The target is an ACT domain-containing protein from Acidithiobacillus, possibly a single domain of it: MDSLDCDALPEQIITLIVRDEPGTLFLISSVFSNRGISMRSIHLHEEPVLRHGLSCTRLVIRFFGEDGRKKIISRLLSRLDCVIESSVSG

The starting design is an antibody Fv, numbered sequentially along each chain: VH: QVQLEQSGAEVKKPGSSVKVSCKASGPNAIGPPISWVRQAPGQGLEWMGRIIISYGLANYAQKFQGRVTFTADKSTATSYMELRSLKSEDTAVYYCARGVLTPGEDDDAVWGLGTTVTVSS VL: DIVMTQSPLSLPVIPGEPASISCRSSQSLLLSNGTNKLDWYLQKPGQSPQLLIYLAEYRASGVPDRFSGSGSGTDFTLTISRVEAEDVGVYYCLQYFQYPARTFGGGTKLEIK

All structures and binding effects described here are computed, not measured.

The heavy chain sits against the target helix carrying F26, L27 and S30, while heavy-chain R50 forms salt bridges with target loop residues E21 and D81. The light chain covers the target's S74–R79 helix and the following loop and strand. Light-chain Y54, L55, Y58 and Y96 lie against the helix, N33 hydrogen-bonds to target S74, S78 and S86, and K37 reaches the loop's backbone.

## Variant 1: light-chain Y99R

With Y99R, the binder is predicted to be far looser than the starting design. The CDR-L3 tyrosine rests against target R19, L54, D81, C82 and I84 and hydrogen-bonds to E21. Arginine forms salt bridges with E21 and D81, but gives up most of that packing and brings positive charge near R19. The new ion pairs apparently cannot replace a well-seated ring.

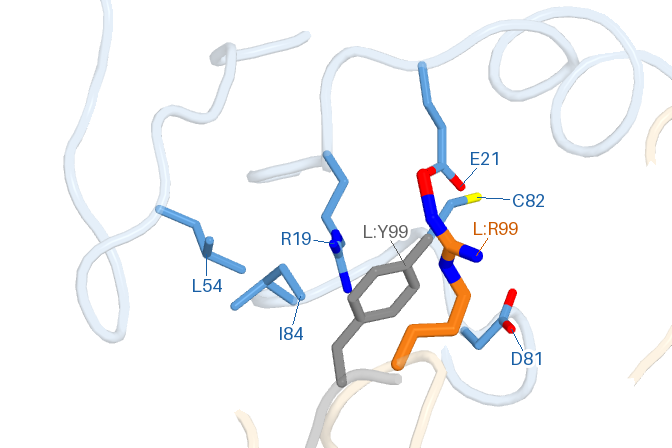
Light-chain Y99R near target R19, E21, D81 and I84, with the old side chain gray, the new one orange and target residues blue. Throughout, dashed lines are the polar contacts of just the one model drawn; the description keeps to bonds found in a majority of the models.

## Variant 2: heavy-chain L57R + light-chain L31Q

This pair is expected to bind more loosely than the starting design. Heavy-chain L57 lies against target E21 and light-chain L31 against target S78, whereas their polar replacements only graze the surface. Light-chain K37 also loses its hydrogen bond to the target L80 backbone. Reduced packing may be the cost, though neither substitution is isolated.

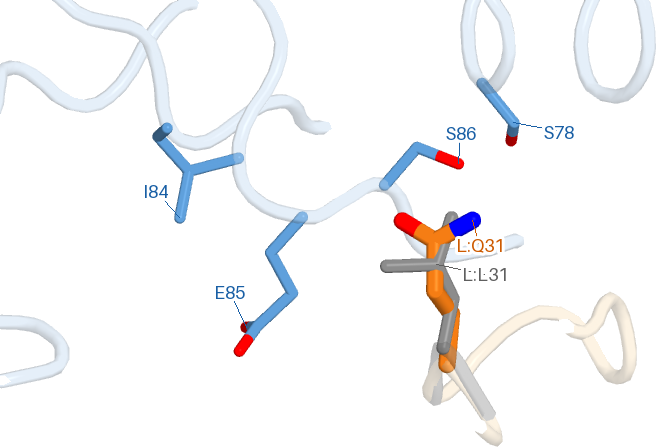
Light-chain L31Q beside target S78, I84, E85 and S86.

## Variant 3: light-chain S32T + Y96R

Against the starting design, S32T + Y96R is predicted to make a poorer binder. Threonine keeps the CDR-L1 hydrogen bond to the target S86 backbone. In CDR-L3, arginine trades ring packing on target R79 for a hydrogen bond to its backbone and a salt bridge with D81. Heavy-chain R50 loses its own bridge to D81, so the new pairing may merely displace an old one.

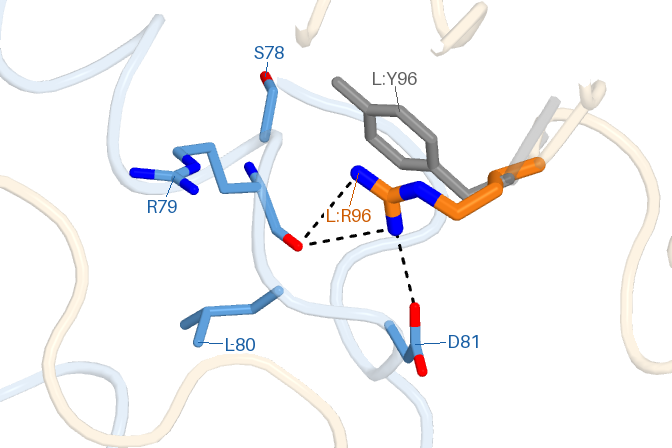
Light-chain Y96R beside target S78, R79, L80 and D81.

## Variant 4: heavy-chain V100Y

With V100Y present, the modelled hold on the target stays about the same. The CDR-H3 valine contacts target R79, while the larger tyrosine settles against L80 instead. This looks like an even exchange, and the starting design remains the best design so far.

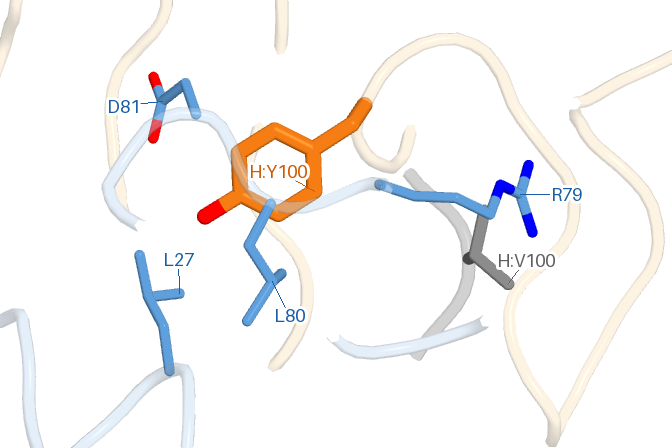
Heavy-chain V100Y near target L27, R79, L80 and D81, with the old binder laid onto the new pose.

## Variant 5: light-chain R102K

R102K outperforms the starting design in predicted binding and is carried forward. The CDR-L3 arginine only brushes target R79 and D81, and lysine brushes D81 alone. Keeping a positive charge near the aspartate with less exposure to R79 could help, but such faint contacts do not explain the gain.

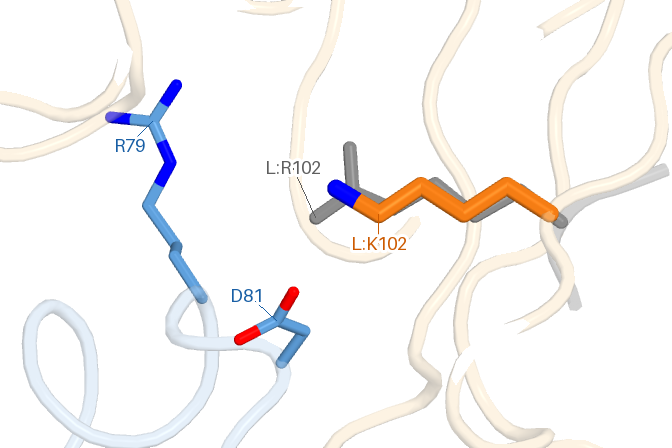
Light-chain R102K near target R79 and D81.

## Variant 6: heavy-chain S54F + Y55F

For predicted binding, S54F + Y55F is about neutral against the best design so far. In CDR-H2, S54 hardly reaches target F26, and its replacement finds no lasting contact. F55 keeps the tyrosine's contact with target G23 and adds F26, which heavy-chain I52 lets go. The extra aromatic surface seems only to redistribute packing, and the pair is not kept.

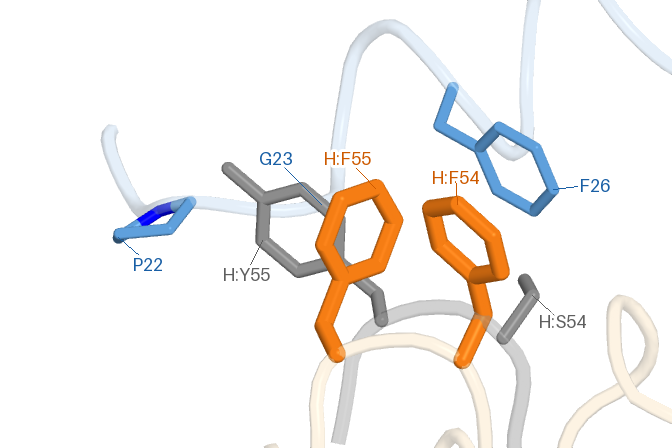
Heavy-chain S54F + Y55F near target P22, G23 and F26.

## Variant 7: heavy-chain N59F + light-chain Y99P

This binder is likely far looser than the best design so far, by computation. Heavy-chain N59 skims target E21 and D81, and phenylalanine makes no stable contact. Light-chain P99 still touches target D81 and I84, but loses R19, L54, C82 and the E21 hydrogen bond. Heavy-chain contacts with the F26–L27 patch also fall away. Losing the tyrosine is a plausible cause, consistent with Y99R.

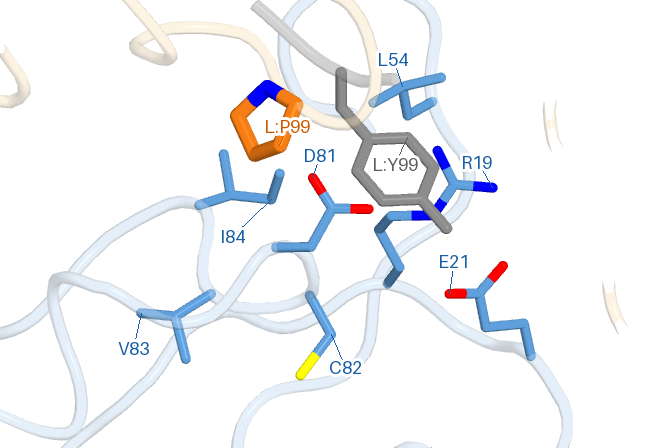
Light-chain Y99P among target R19, E21, L54, D81 and I84.

## Variant 8: heavy-chain G31L + light-chain Y58F

The pair is predicted to bind more tightly and joins R102K in the best design so far. In CDR-H1, glycine has no side chain to offer target F26, whereas leucine lies against the ring, and heavy-chain N28 now meets it too. Light-chain F58 keeps the tyrosine's packing on target R75. Covering hydrophobic F26 is a reasonable explanation, but other contacts shift and neither substitution is tested alone.

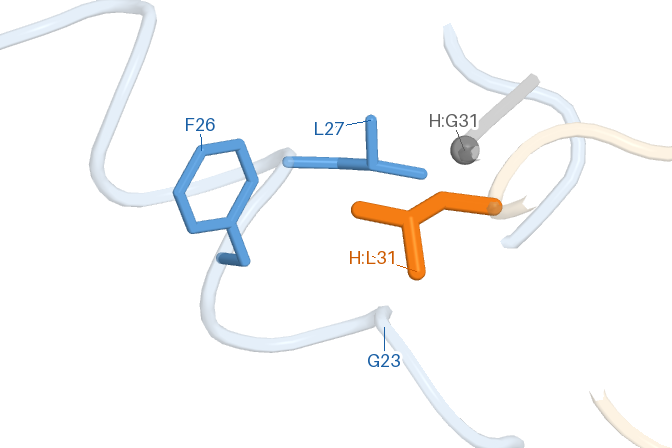
Heavy-chain G31L near target G23, F26 and L27, with the old binder laid onto the new pose.

## Variant 9: heavy-chain E105D + light-chain T35D + Y96F

Against the best design so far, this set is predicted to give a better binder, and all three substitutions are carried forward. Heavy-chain E105 grazes target N34 and R35, while the shorter aspartate makes no regular contact. Light-chain position 35 moves from resting on target R75 to hydrogen-bonding with S78, a suitable partner for a carboxylate. Light-chain F96 packs against target R79, which the tyrosine by now only skims. Either light-chain change could contribute, but their effects cannot be separated.

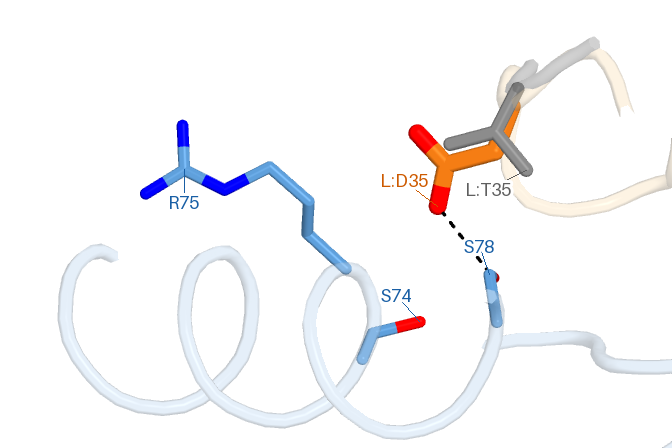
Light-chain T35D beside target S74, R75 and S78.

## Variant 10: heavy-chain L101A + light-chain Y54H + L55H

With these substitutions present, the hold on the target is expected to loosen greatly. Heavy-chain position 101 is marginal as either leucine or alanine. Both light-chain histidines still meet target R79, but H55 loses R75. Light-chain N33 and K37 also lose hydrogen bonds to target S86 and L80, respectively. The more polar histidines may cover the long arginine side chains poorly and unsettle CDR-L1 nearby.

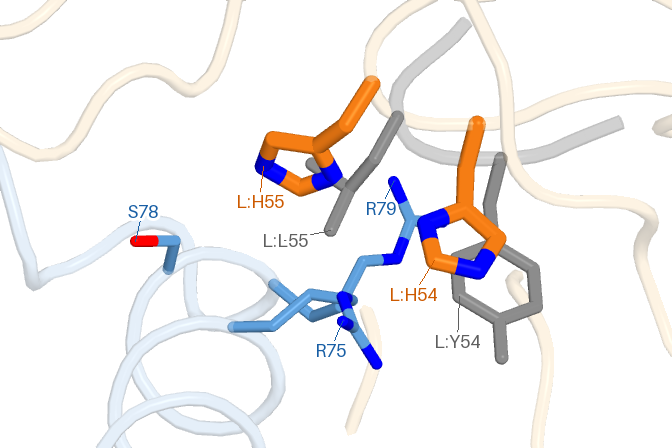
Light-chain Y54H + L55H against target R75, S78 and R79.

## Variant 11: heavy-chain D106S

D106S roughly matches the best design so far in predicted binding and is not kept. The CDR-H3 aspartate has a backbone hydrogen bond with target R79, while serine has no persistent contact. That bond apparently contributes little.

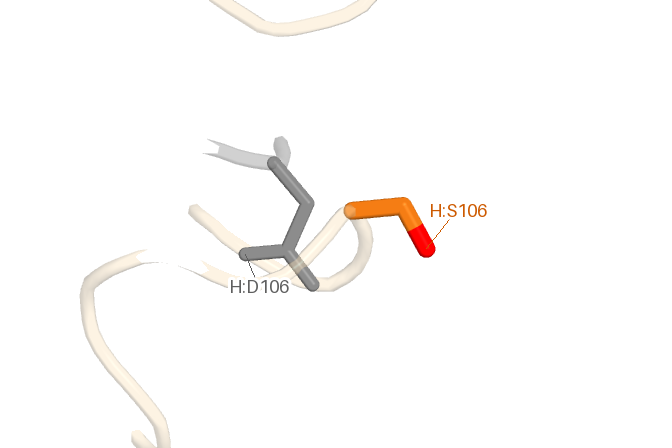
Heavy-chain D106S, with no target residue close enough to be drawn.

## Variant 12: heavy-chain I52K + light-chain K37T

For predicted binding, this pair is strongly detrimental. The variant cannot be placed reliably on the target, so its new contacts are unknown. Beforehand, heavy-chain I52 rests on target E21, and light-chain K37 hydrogen-bonds to the backbone of target S78, L80 and V83. Threonine is probably too short to reach those carbonyls, though a charge at heavy-chain position 52 may also be disruptive.

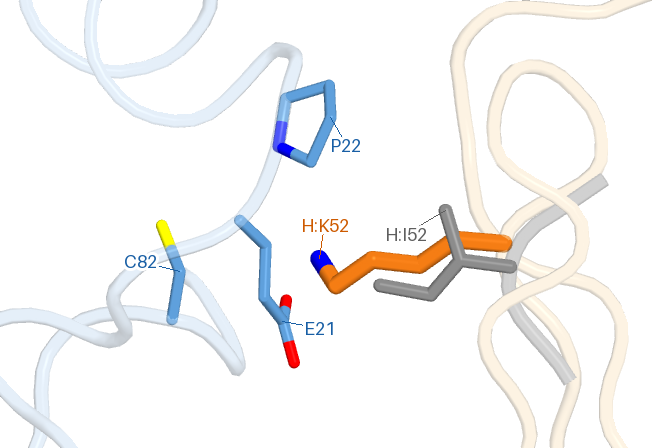
Heavy-chain I52K near target E21, P22 and C82, with the variant laid onto the earlier design's pose.

## Variant 13: heavy-chain D106E + light-chain L55F + Y99L

The computed binder is far looser than the best design so far, and its placement is again uncertain. The set alters heavy-chain D106 at target R79, light-chain L55 across the R75–R79 stretch, and light-chain Y99 near target R19, D81 and I84. Leucine cannot supply the tyrosine's hydrogen bond to E21, and phenylalanine might crowd the helix, but no single cause is established.

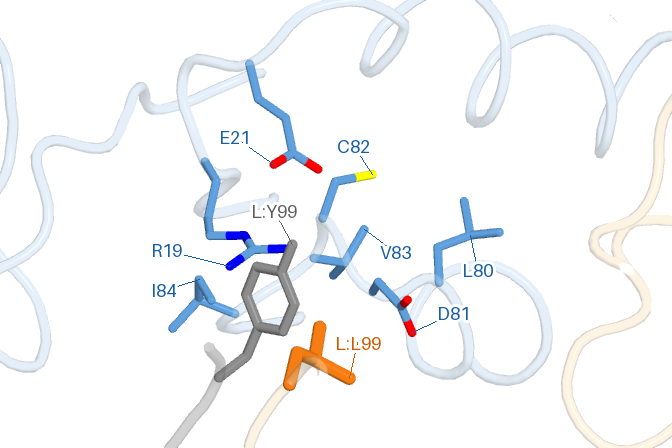
Light-chain Y99L near target R19, E21, D81 and I84.

## Variant 14: light-chain L31I

L31I is expected to bind much like the best design so far. Leucine now only skirts target S78 and the I84–S86 strand. Isoleucine leans on target E85, and light-chain S32 gains hydrogen bonding to the same residue. These additions bring no clear benefit, perhaps because they are exposed to solvent, and leucine stays.

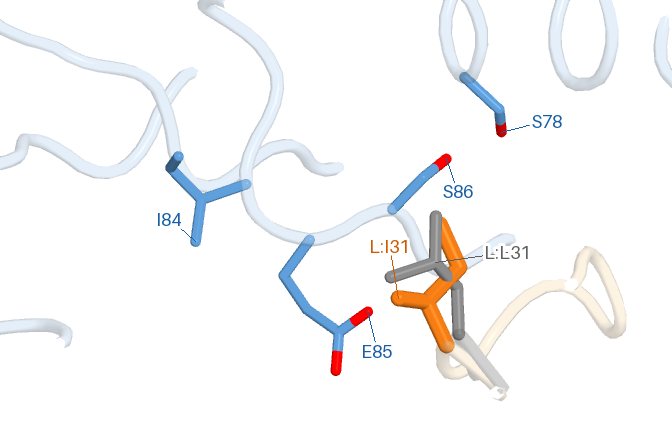
Light-chain L31I beside target S78, I84, E85 and S86.

## Variant 15: heavy-chain R50I

Against the best design so far, R50I is predicted to leave binding essentially unchanged. The CDR-H2 arginine pairs with target E21 but also sits near positively charged R19. Isoleucine makes no sustained contact, so attraction and repulsion disappear together and may roughly cancel. It is not adopted.

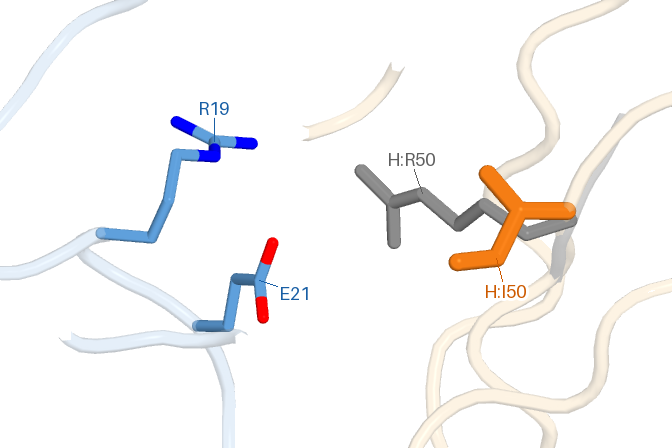
Heavy-chain R50I near target R19 and E21.

## Variant 16: light-chain K102N

With K102N present, the predicted hold on the target loosens. In the best design so far, the lysine forms a salt bridge with target D81, which the shorter, neutral asparagine cannot maintain. Heavy-chain R50 switches from target E21 to D81, and light-chain Y99 loses its E21 hydrogen bond and D81 packing. The lysine may therefore help organize its neighbors, and it stays.

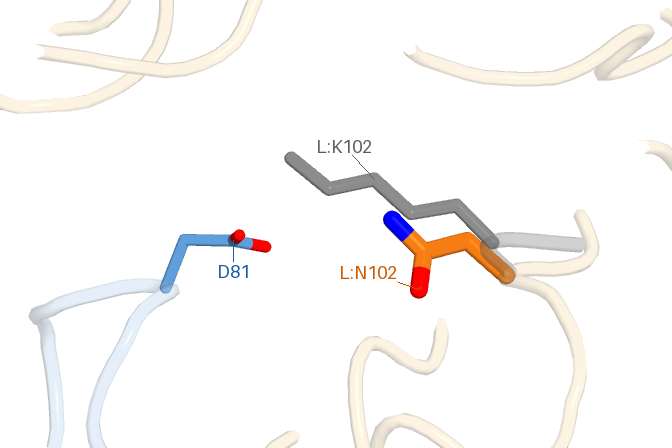
Light-chain K102N near target D81.

## Variant 17: heavy-chain R50K

R50K about matches the best design so far in predicted binding and is not kept. Lysine only brushes target E21, giving up the salt bridge along with the close approach to R19. As with isoleucine, this suggests that the arginine offers little net benefit.

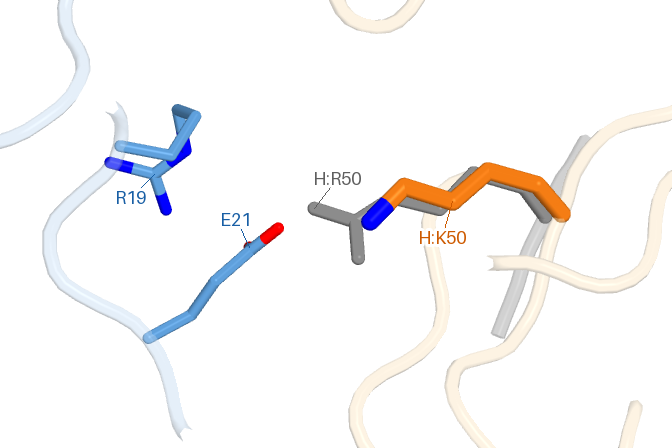
Heavy-chain R50K near target R19 and E21.

## The resulting design

The best design overall is variant 9, predicted to bind far better than the start, with a confidently modelled interface. It carries heavy-chain G31L + E105D and light-chain T35D + Y58F + Y96F + R102K.

Its sequence is: VH: QVQLEQSGAEVKKPGSSVKVSCKASGPNAILPPISWVRQAPGQGLEWMGRIIISYGLANYAQKFQGRVTFTADKSTATSYMELRSLKSEDTAVYYCARGVLTPGDDDDAVWGLGTTVTVSS VL: DIVMTQSPLSLPVIPGEPASISCRSSQSLLLSNGDNKLDWYLQKPGQSPQLLIYLAEFRASGVPDRFSGSGSGTDFTLTISRVEAEDVGVYYCLQFFQYPAKTFGGGTKLEIK

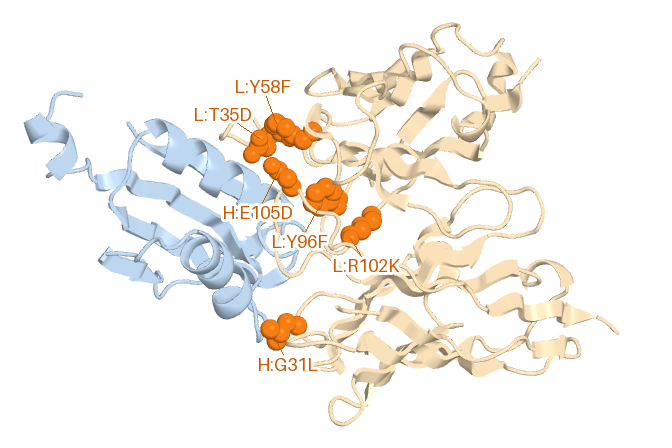
The whole final complex, with the target pale blue, the binder pale orange and side chains that differ from the start as orange spheres.

## What this target wants

The predictions favor tyrosine at light-chain 99, packing against target R19, D81 and I84 while hydrogen-bonding to E21, and lysine at light-chain 102 to pair with D81. These preferences have the most direct support, from single substitutions.

Combined substitutions and modelled contacts suggest the rest. Target R75 and R79 suit aromatic or aliphatic cover from light-chain Y54, L55, F58 and F96. Target S78 and the adjoining loop and strand suit hydrogen bonds from light-chain N33, D35 and the long K37. Target F26 and L27 suit a hydrophobic partner such as heavy-chain L31. Heavy-chain 50, 100 and 106 and light-chain 31 tolerate the single substitutions tried, without clear gain.

The predictions disfavor replacing light-chain Y99 or putting neutral asparagine at light-chain 102. More tentatively, they argue against shortening light-chain K37 and placing histidines over the target's arginine-bearing helix. They also discourage trading aromatic packing for arginine, even where it adds a salt bridge.